The target was the bacterial small ribosomal subunit protein bS20, with the sequence MANHKSALKRARQNAKRRLRNRNLKSTYKSEIKSFITLINENKIDEAKTSLPHLHKTIDKAQTKGVMPKNTASRYKSNLTIRLNRVLSQA

The starting nanobody, numbered sequentially along its chain, was QVQLVESGGGSVQAGGSLRLSCAASGVTLEIYDIGWFRQAPGKQREFVAAIWAGIDFAYYADSVKGRFTITRDNAKNTMYLQMDSLKPEDTAVYYCNAEDVYSLRLSIKYWGQGTQVTVSS

This is the structural model for those sequences.
Amino acid sequence: MANHKSALKRARQNAKRRLRNRNLKSTYKSEIKSFITLINENKIDEAKTSLPHLHKTIDKAQTKGVMPKNTASRYKSNLTIRLNRVLSQA
Amino acid sequence: QVQLVESGGGSVQAGGSLRLSCAASGVTLEIYDIGWFRQAPGKQREFVAAIWAGIDFAYYADSVKGRFTITRDNAKNTMYLQMDSLKPEDTAVYYCNAEDVYSLRLSIKYWGQGTQVTVSS
């Protein structure tokens, strides 16, 4: 009985955290999809312009514990390499 | 020596399902862009599905979205294409492909021999 209000508070905090994490994951996945589309459509300038924001989105997901640090580093490196490949062939 | 071997092709009726496999040797599929292309008689080879290496992001041609699913099994070094709700226009030879994304030479691609998929109405 003594922890009823604490249990309710914890449930609300957990629900808020789960929603935030789902939104962060959905956001970086959507932004990666948009970047892939720009590359595939040969819209290189748009891809280049979008990459700094996409890196920030990935960094936020990592800082909030949605993505492991090594995964975030791998994602950012991979996206940069792909941009550099298409830039070197322009 | 890089080798990609497709299997799982065959004949099915419209609405049916098939699962294609692409077993790889000489490369580790996890670090390559991997995908499926198809070519119907008298048509140009067209993109079907791929997984973008390093981030494991799958993407699909509009004509197959929602019906096809590409996956990779790293332990077996094998890629799969699950094809559901098949239509006669899916009839083609299906090729698996691997491309080195960490090389500056974009012309280095590996292809399988192809597997025939036939969908009858």
């Amino acid at each position: 009985m003594a922890n009823h209000k604490s249990a309710l508070k914890r449930a609300r905090q957990n629900a808020k955290r789960r929603l935030r994490n789902r939104n962060l994951k959905s956001t970086y996945k959507s932004e990666i999809k948009s970047f892939i589309t720009l590359i595939n459509e040969n819209k290189i300038d748009e891809a280049k312009t979008s990459l700094p924001h996409l890196h920030k989105t990935i960094d936020k997901a990592q800082t909030k514990g949605v993505m492991p640090k090594n995964t975030a580093s791998r994602y950012k490196s991979n996206l940069t390499i792909r941009l550099n490949r298409v830039l070197s062939q322009a | 020596q890089v080798q990609l071997v497709e299997s799982g092709g065959g004949s099915v009726q419209a609405g049916g399902s098939l699962r294609l496999s692409c077993a790889a040797s000489g490369v580790t599929l996890e670090i390559y862009d991997i995908g499926w292309f198809r070519q119907a008689p008298g048509k140009q080879r067209e993109f079907v599905a791929a997984i973008w290496a390093g981030i494991d992001f799958a993407y699909y041609a509009d004509s197959v979205k929602g019906r096809f699913t590409i996956t990779r099994d790293n332990a077996k070094n094998t890629m799969y294409l699950q094809m559901d709700s098949l239509k006669p226009e899916d009839t083609a030879v299906y090729y698996c492909n691997a491309e080195d994304v960490y090389s500056l030479r974009l012309s280095i691609k590996y292809w399988g021999q192809g597997t025939q998929v036939t969908v009858s109405s």

All structures and outcomes described here were predicted, and none rested on a binding measurement.

The first step combined the binder mutations D33P, F57M and L104F. D33 in CDR1 had formed a salt bridge with target R82, F57 in CDR2 had rested against target K29, I32, K33 and I36, and L104 in CDR3 had only grazed target R85. Predicted affinity decreased sharply, and no reliable pose emerged. Proline cannot form a salt bridge and restricts the backbone, but its share of the loss could not be isolated.

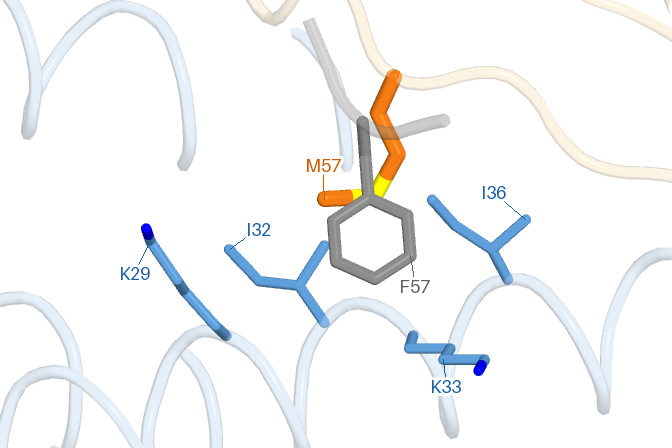
F57M is shown with the old side chain in gray, the new one in orange, and target K29, I32, K33 and I36 in blue. Here and below, any dashes link polar atoms that lie close in one sampled model; the text counts only contacts that most of the models share.

The second step made F57V alone, shrinking the side chain that covered that same patch. The variant ranked about level with the starting design, which remained the incumbent. V57 kept target K29, I32 and K33 but lost I36. Elsewhere, binder I55 reached target L79, a backbone hydrogen bond to target Y75 passed from binder I55 to D56, and binder K65 no longer sat near the like charge of target K33. The aromatic ring appeared dispensable.

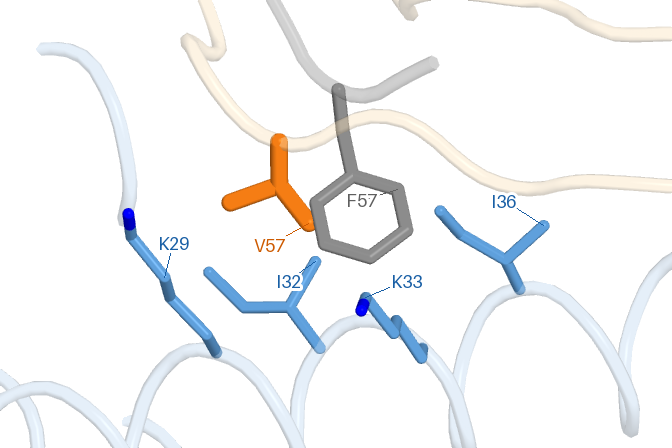
F57V is shown with target K29, I32, K33 and I36.

Next came I55Y, F57Y and L106V. Near F57 and its patch, binder I55 had lain against target Y75 and N78, with a backbone hydrogen bond to Y75, while L106 in CDR3 had met target Q89. This design ranked far worse and could not be placed with confidence. Enlarging two nearby side chains may have crowded CDR2 against the target helices.

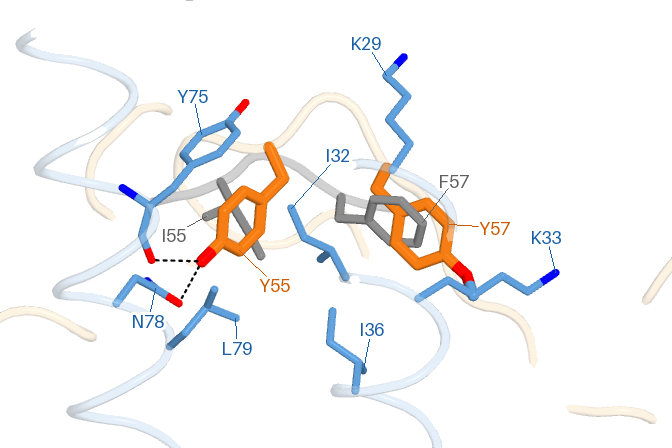
I55Y and F57Y are shown with target residues including I32, I36, Y75 and N78.

The fourth step introduced I55S, S103G and L106Y, altering the contacts with target Y75, N78 and Q89 along with a serine that had brushed target R85. Predicted affinity fell steeply, leaving no dependable pose. Serine offers little of isoleucine's nonpolar surface, although a more flexible CDR3 or the bulky tyrosine could also have been responsible.

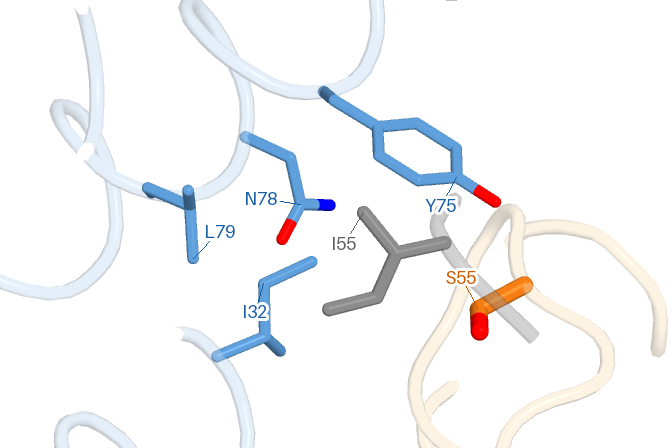
I55S is shown with target I32, Y75, N78 and L79, with the variant laid onto the earlier design's pose.

D33E, Y59F and L106V followed, at binder residues that had engaged target R82, I36 and Q89, respectively. The result ranked far worse than the incumbent, and its binding mode was unresolved. Each mutation was chemically conservative, and the contacts did not explain so large a loss.

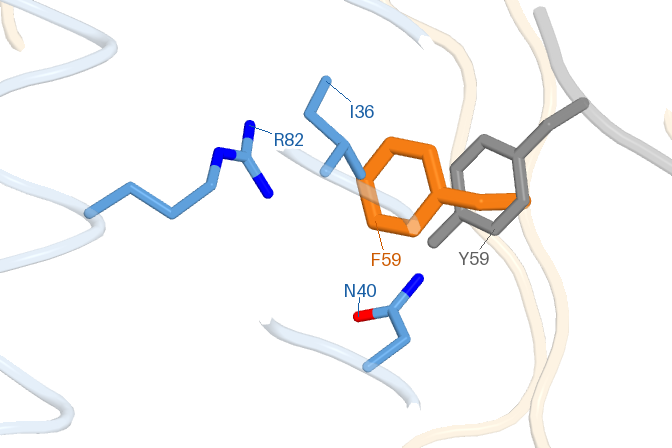
Y59F is shown with target I36, N40 and R82.

The sixth step changed the same positions through D33F, Y59D and L106Y. Predicted affinity decreased, again without a trustworthy pose. Removing the charge that paired with target R82 and placing a carboxylate by the nonpolar target I36 were both plausible costs.

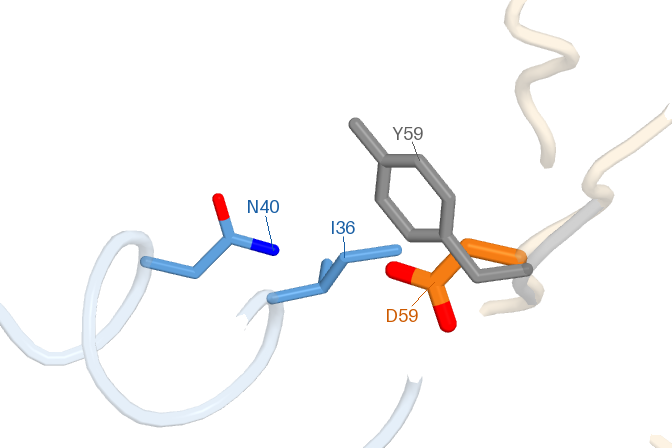
Y59D is shown with target I36 and N40, with the variant laid onto the earlier design's pose.

In the seventh step, Y59L and L106F changed the residues facing target I36 and Q89, and E99Q replaced the CDR3 glutamate that had formed a salt bridge with target R85. The design ranked worse, and its placement was uncertain. Glutamine keeps the size of glutamate without the charge, so weaker attraction to target R85 may have contributed.

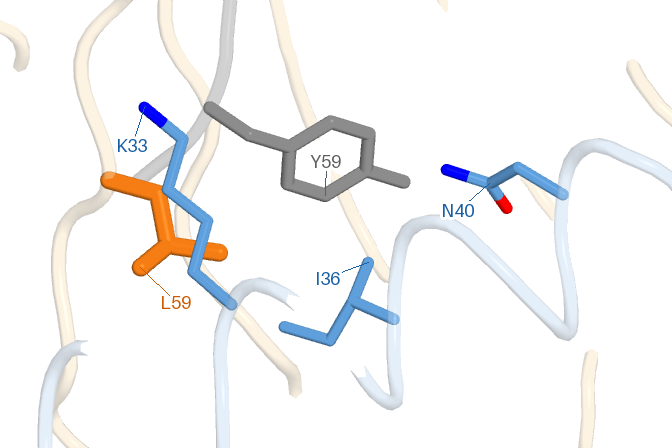
Y59L is shown with target K33, I36 and N40.

The eighth step applied D33E alone, lengthening the acid paired with target R82. Predicted affinity was essentially unchanged, and the mutation was not kept. The salt bridge survived in a shifted pose, where binder W52 exchanged target F35 for I32, Y75 and N78, and binder A53 lost its backbone hydrogen bonds to target N78 and R82. These changes may have balanced, and D33E by itself did not account for the fifth step's loss.

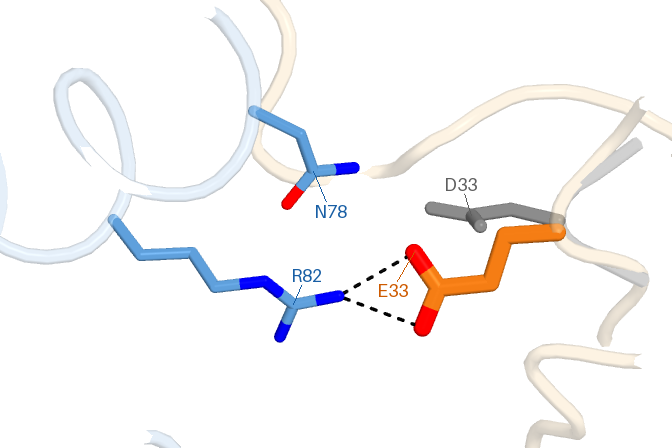
D33E is shown with target N78 and R82, with the old binder laid onto the new pose.

G54S, I55V and Y102L were then made together. The backbone of binder G54 had hydrogen-bonded to target R74, I55 had contacted target Y75 and N78, and Y102 in CDR3 had hydrogen-bonded to target N78 while leaning on I81. The variant ranked worse and gave no reliable pose. Leucine lacks a hydrogen-bonding side chain, and serine may have disfavored a loop conformation open to glycine.

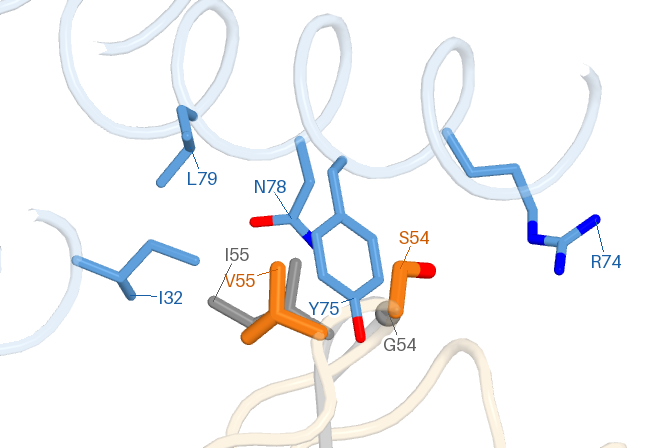
I55V and G54S are shown with target I32, R74, Y75, N78 and L79.

The tenth step brought I55T, F57R and Y102R to binder residues that had lain against target Y75, I32 and I81, respectively, among others. A large decrease in predicted affinity followed, with no well-defined complex. The new arginines may have been repelled by a target surface already rich in lysine and arginine.

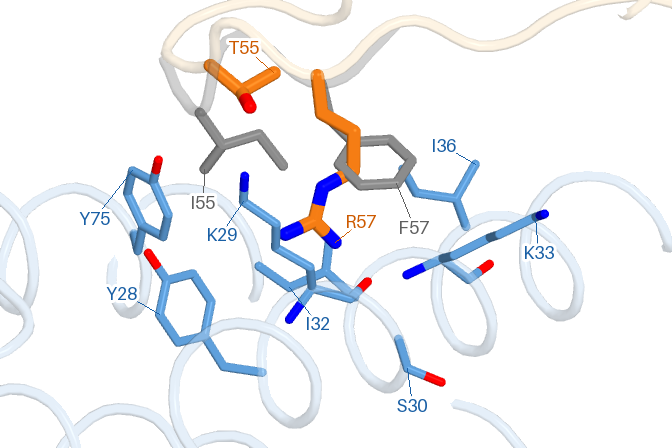
F57R and I55T are shown with target residues including K29, I32, K33 and Y75, with the variant laid onto the earlier design's pose.

The eleventh step, E99D, shortened the acid paired with target R85 by one methylene group. Predicted affinity increased greatly, and this design became the incumbent. D99 kept the salt bridge, while binder D56 gained one with target R74 and took over the backbone hydrogen bond to target Y75 from binder I55. Binder W52 traded target F35 and R82 for K33. The shorter side chain probably reseated the nanobody in a way that suited CDR2.

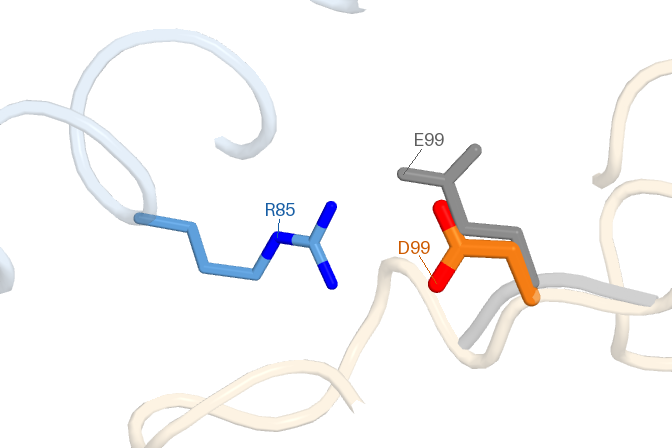
E99D is shown with target R85, with the old binder laid onto the new pose.

On this background, R105L replaced a CDR3 arginine that had only skimmed target R85. The design ranked far worse. L105 made no persistent target contact, and binder D56 lost both its salt bridge to target R74 and its backbone hydrogen bond to Y75. Binder W52 returned from target K33 to R82, while binder I55 and F57 picked up target N78 and K33. The cost seemed indirect, arising from a partial reversal of the preceding rearrangement.

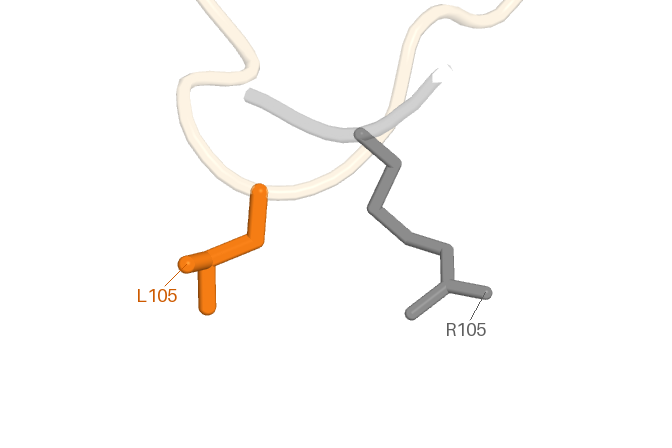
R105L is shown with no target residue close enough to be drawn.

The thirteenth step combined Y59K, D100N and R105L. In the incumbent, Y59 had rested on target K33, the D100 backbone had hydrogen-bonded to target R85, and R105 had grazed that same arginine. Predicted affinity increased, and all three mutations were carried forward. K59 still lay against target K33, while N100 and L105 only brushed target R85 and Q89, respectively. Binder D56 added a hydrogen bond to target Y75, and binder F57 gained target K33. Since R105L alone had been harmful, one or both partners apparently offset it, perhaps through firmer seating of CDR2; the contacts of the mutated residues did not explain the gain.

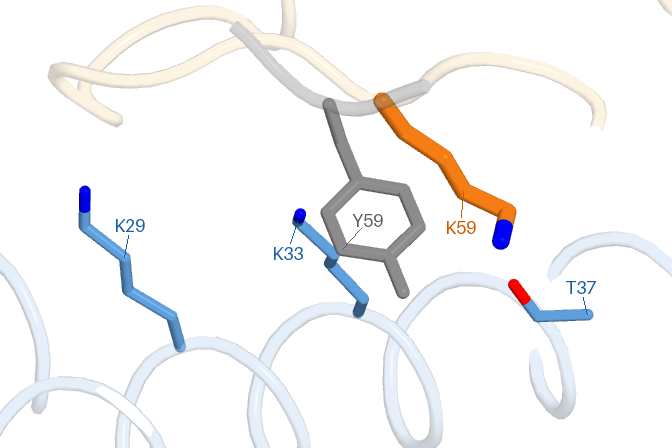
Y59K is shown with target K29, K33 and T37.

A58D next put an acid in place of a CDR2 alanine in marginal contact with target K33. The ranking hardly moved, and the incumbent stood. D58 remained at the fringe of that lysine, presumably too poorly placed to form a salt bridge. Binder V101 gained contact with target R85 without evident benefit.

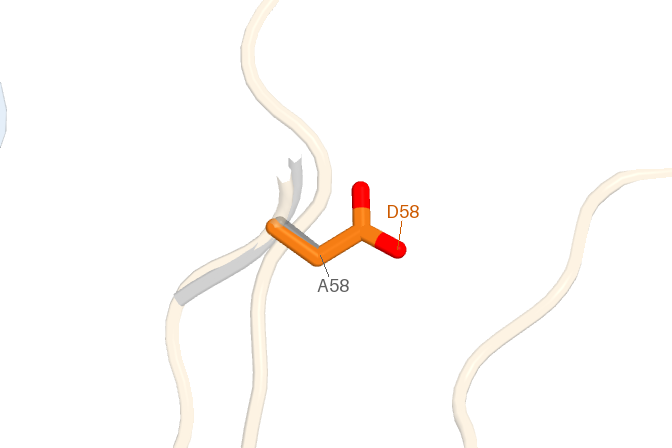
A58D is shown with no target residue near enough to be drawn.

The fifteenth step, I108A, trimmed a CDR3 residue that had lightly touched target R85. Predicted affinity stayed about the same, and the mutation was not retained. A108 had no lasting target contact, suggesting that the isoleucine had contributed little.

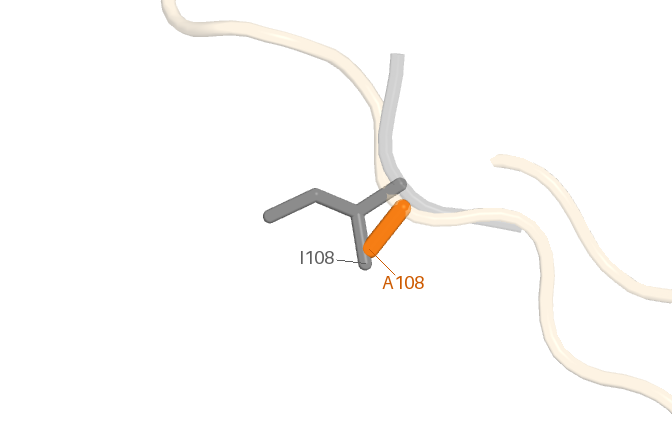
I108A is shown with no target residue within drawing range.

G54L, D99T and L106D then altered the binder residues that had supplied a backbone hydrogen bond to target R74, the salt bridge to R85 and the packing against Q89. The variant ranked far worse, with no credible pose. Loss of the acid at binder position 99 and added bulk at 54 were both likely, though unseparated, causes.

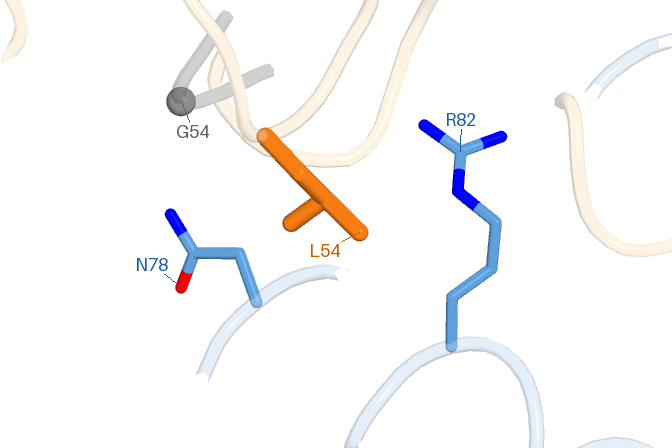
G54L is shown with target N78 and R82.

The seventeenth step made I31N, L106G and I108A. I31 in CDR1 had lacked any stable target contact, L106 had rested on target Q89, and I108 had grazed target R85. The design ranked on a par with the incumbent and did not replace it. N31 and A108 made no steady contact, and G106 only skimmed target R85 and Q89, so the leucine's packing seemed inessential.

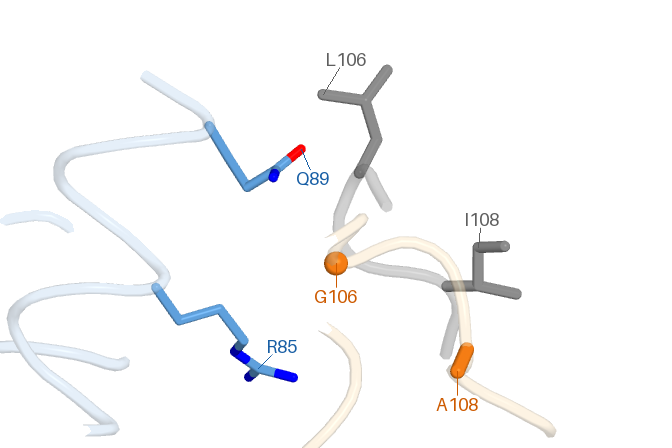
L106G and I108A are shown with target R85 and Q89.

The best design overall came from the thirteenth step and carried Y59K, E99D, D100N and R105L. It ranked far better than the start, and its interface was predicted with moderate confidence.

Its sequence was QVQLVESGGGSVQAGGSLRLSCAASGVTLEIYDIGWFRQAPGKQREFVAAIWAGIDFAKYADSVKGRFTITRDNAKNTMYLQMDSLKPEDTAVYYCNADNVYSLLLSIKYWGQGTQVTVSS

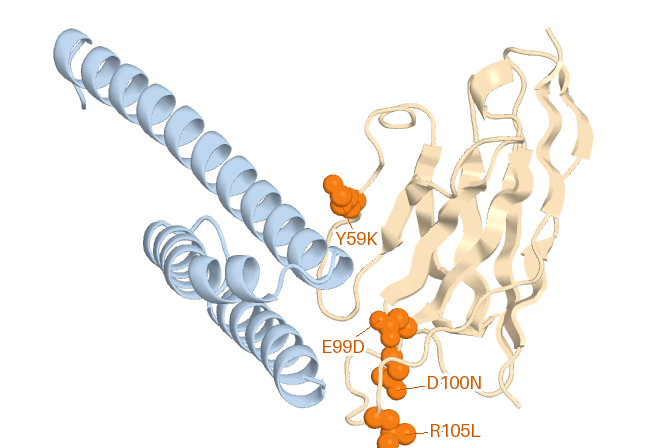
The whole final complex is shown with the target in pale blue, the binder in pale orange, and the side chains that differ from the start as orange spheres.

Overall, the predictions favored a binder that met the arginines of this helical target with acids: D33 opposite target R82, D56 opposite R74 and D99 opposite R85. Aspartate in place of glutamate at binder position 99 gave the only gain traceable to a single mutation, whereas either acid served at 33. Around these pairs, the favored design laid nonpolar or aromatic side chains at binder positions 52, 55 and 57 across target K29, I32, K33, I36 and Y75, with valine also tolerated at 57 in the starting design. It kept the small binder residues A53 and G54, whose backbones hydrogen-bonded to target N78, R82 and R74, along with binder V101 against target R82 and binder Y102 against target N78 and I81.

Binder positions 31, 58, 106 and 108 appeared more permissive. The predictions disfavored R105L without its partners, as well as combinations that removed the acid at 33 or 99, replaced G54 or I55, or brought arginines to 57 and 102, although no individual mutation in those combinations could be assigned the loss.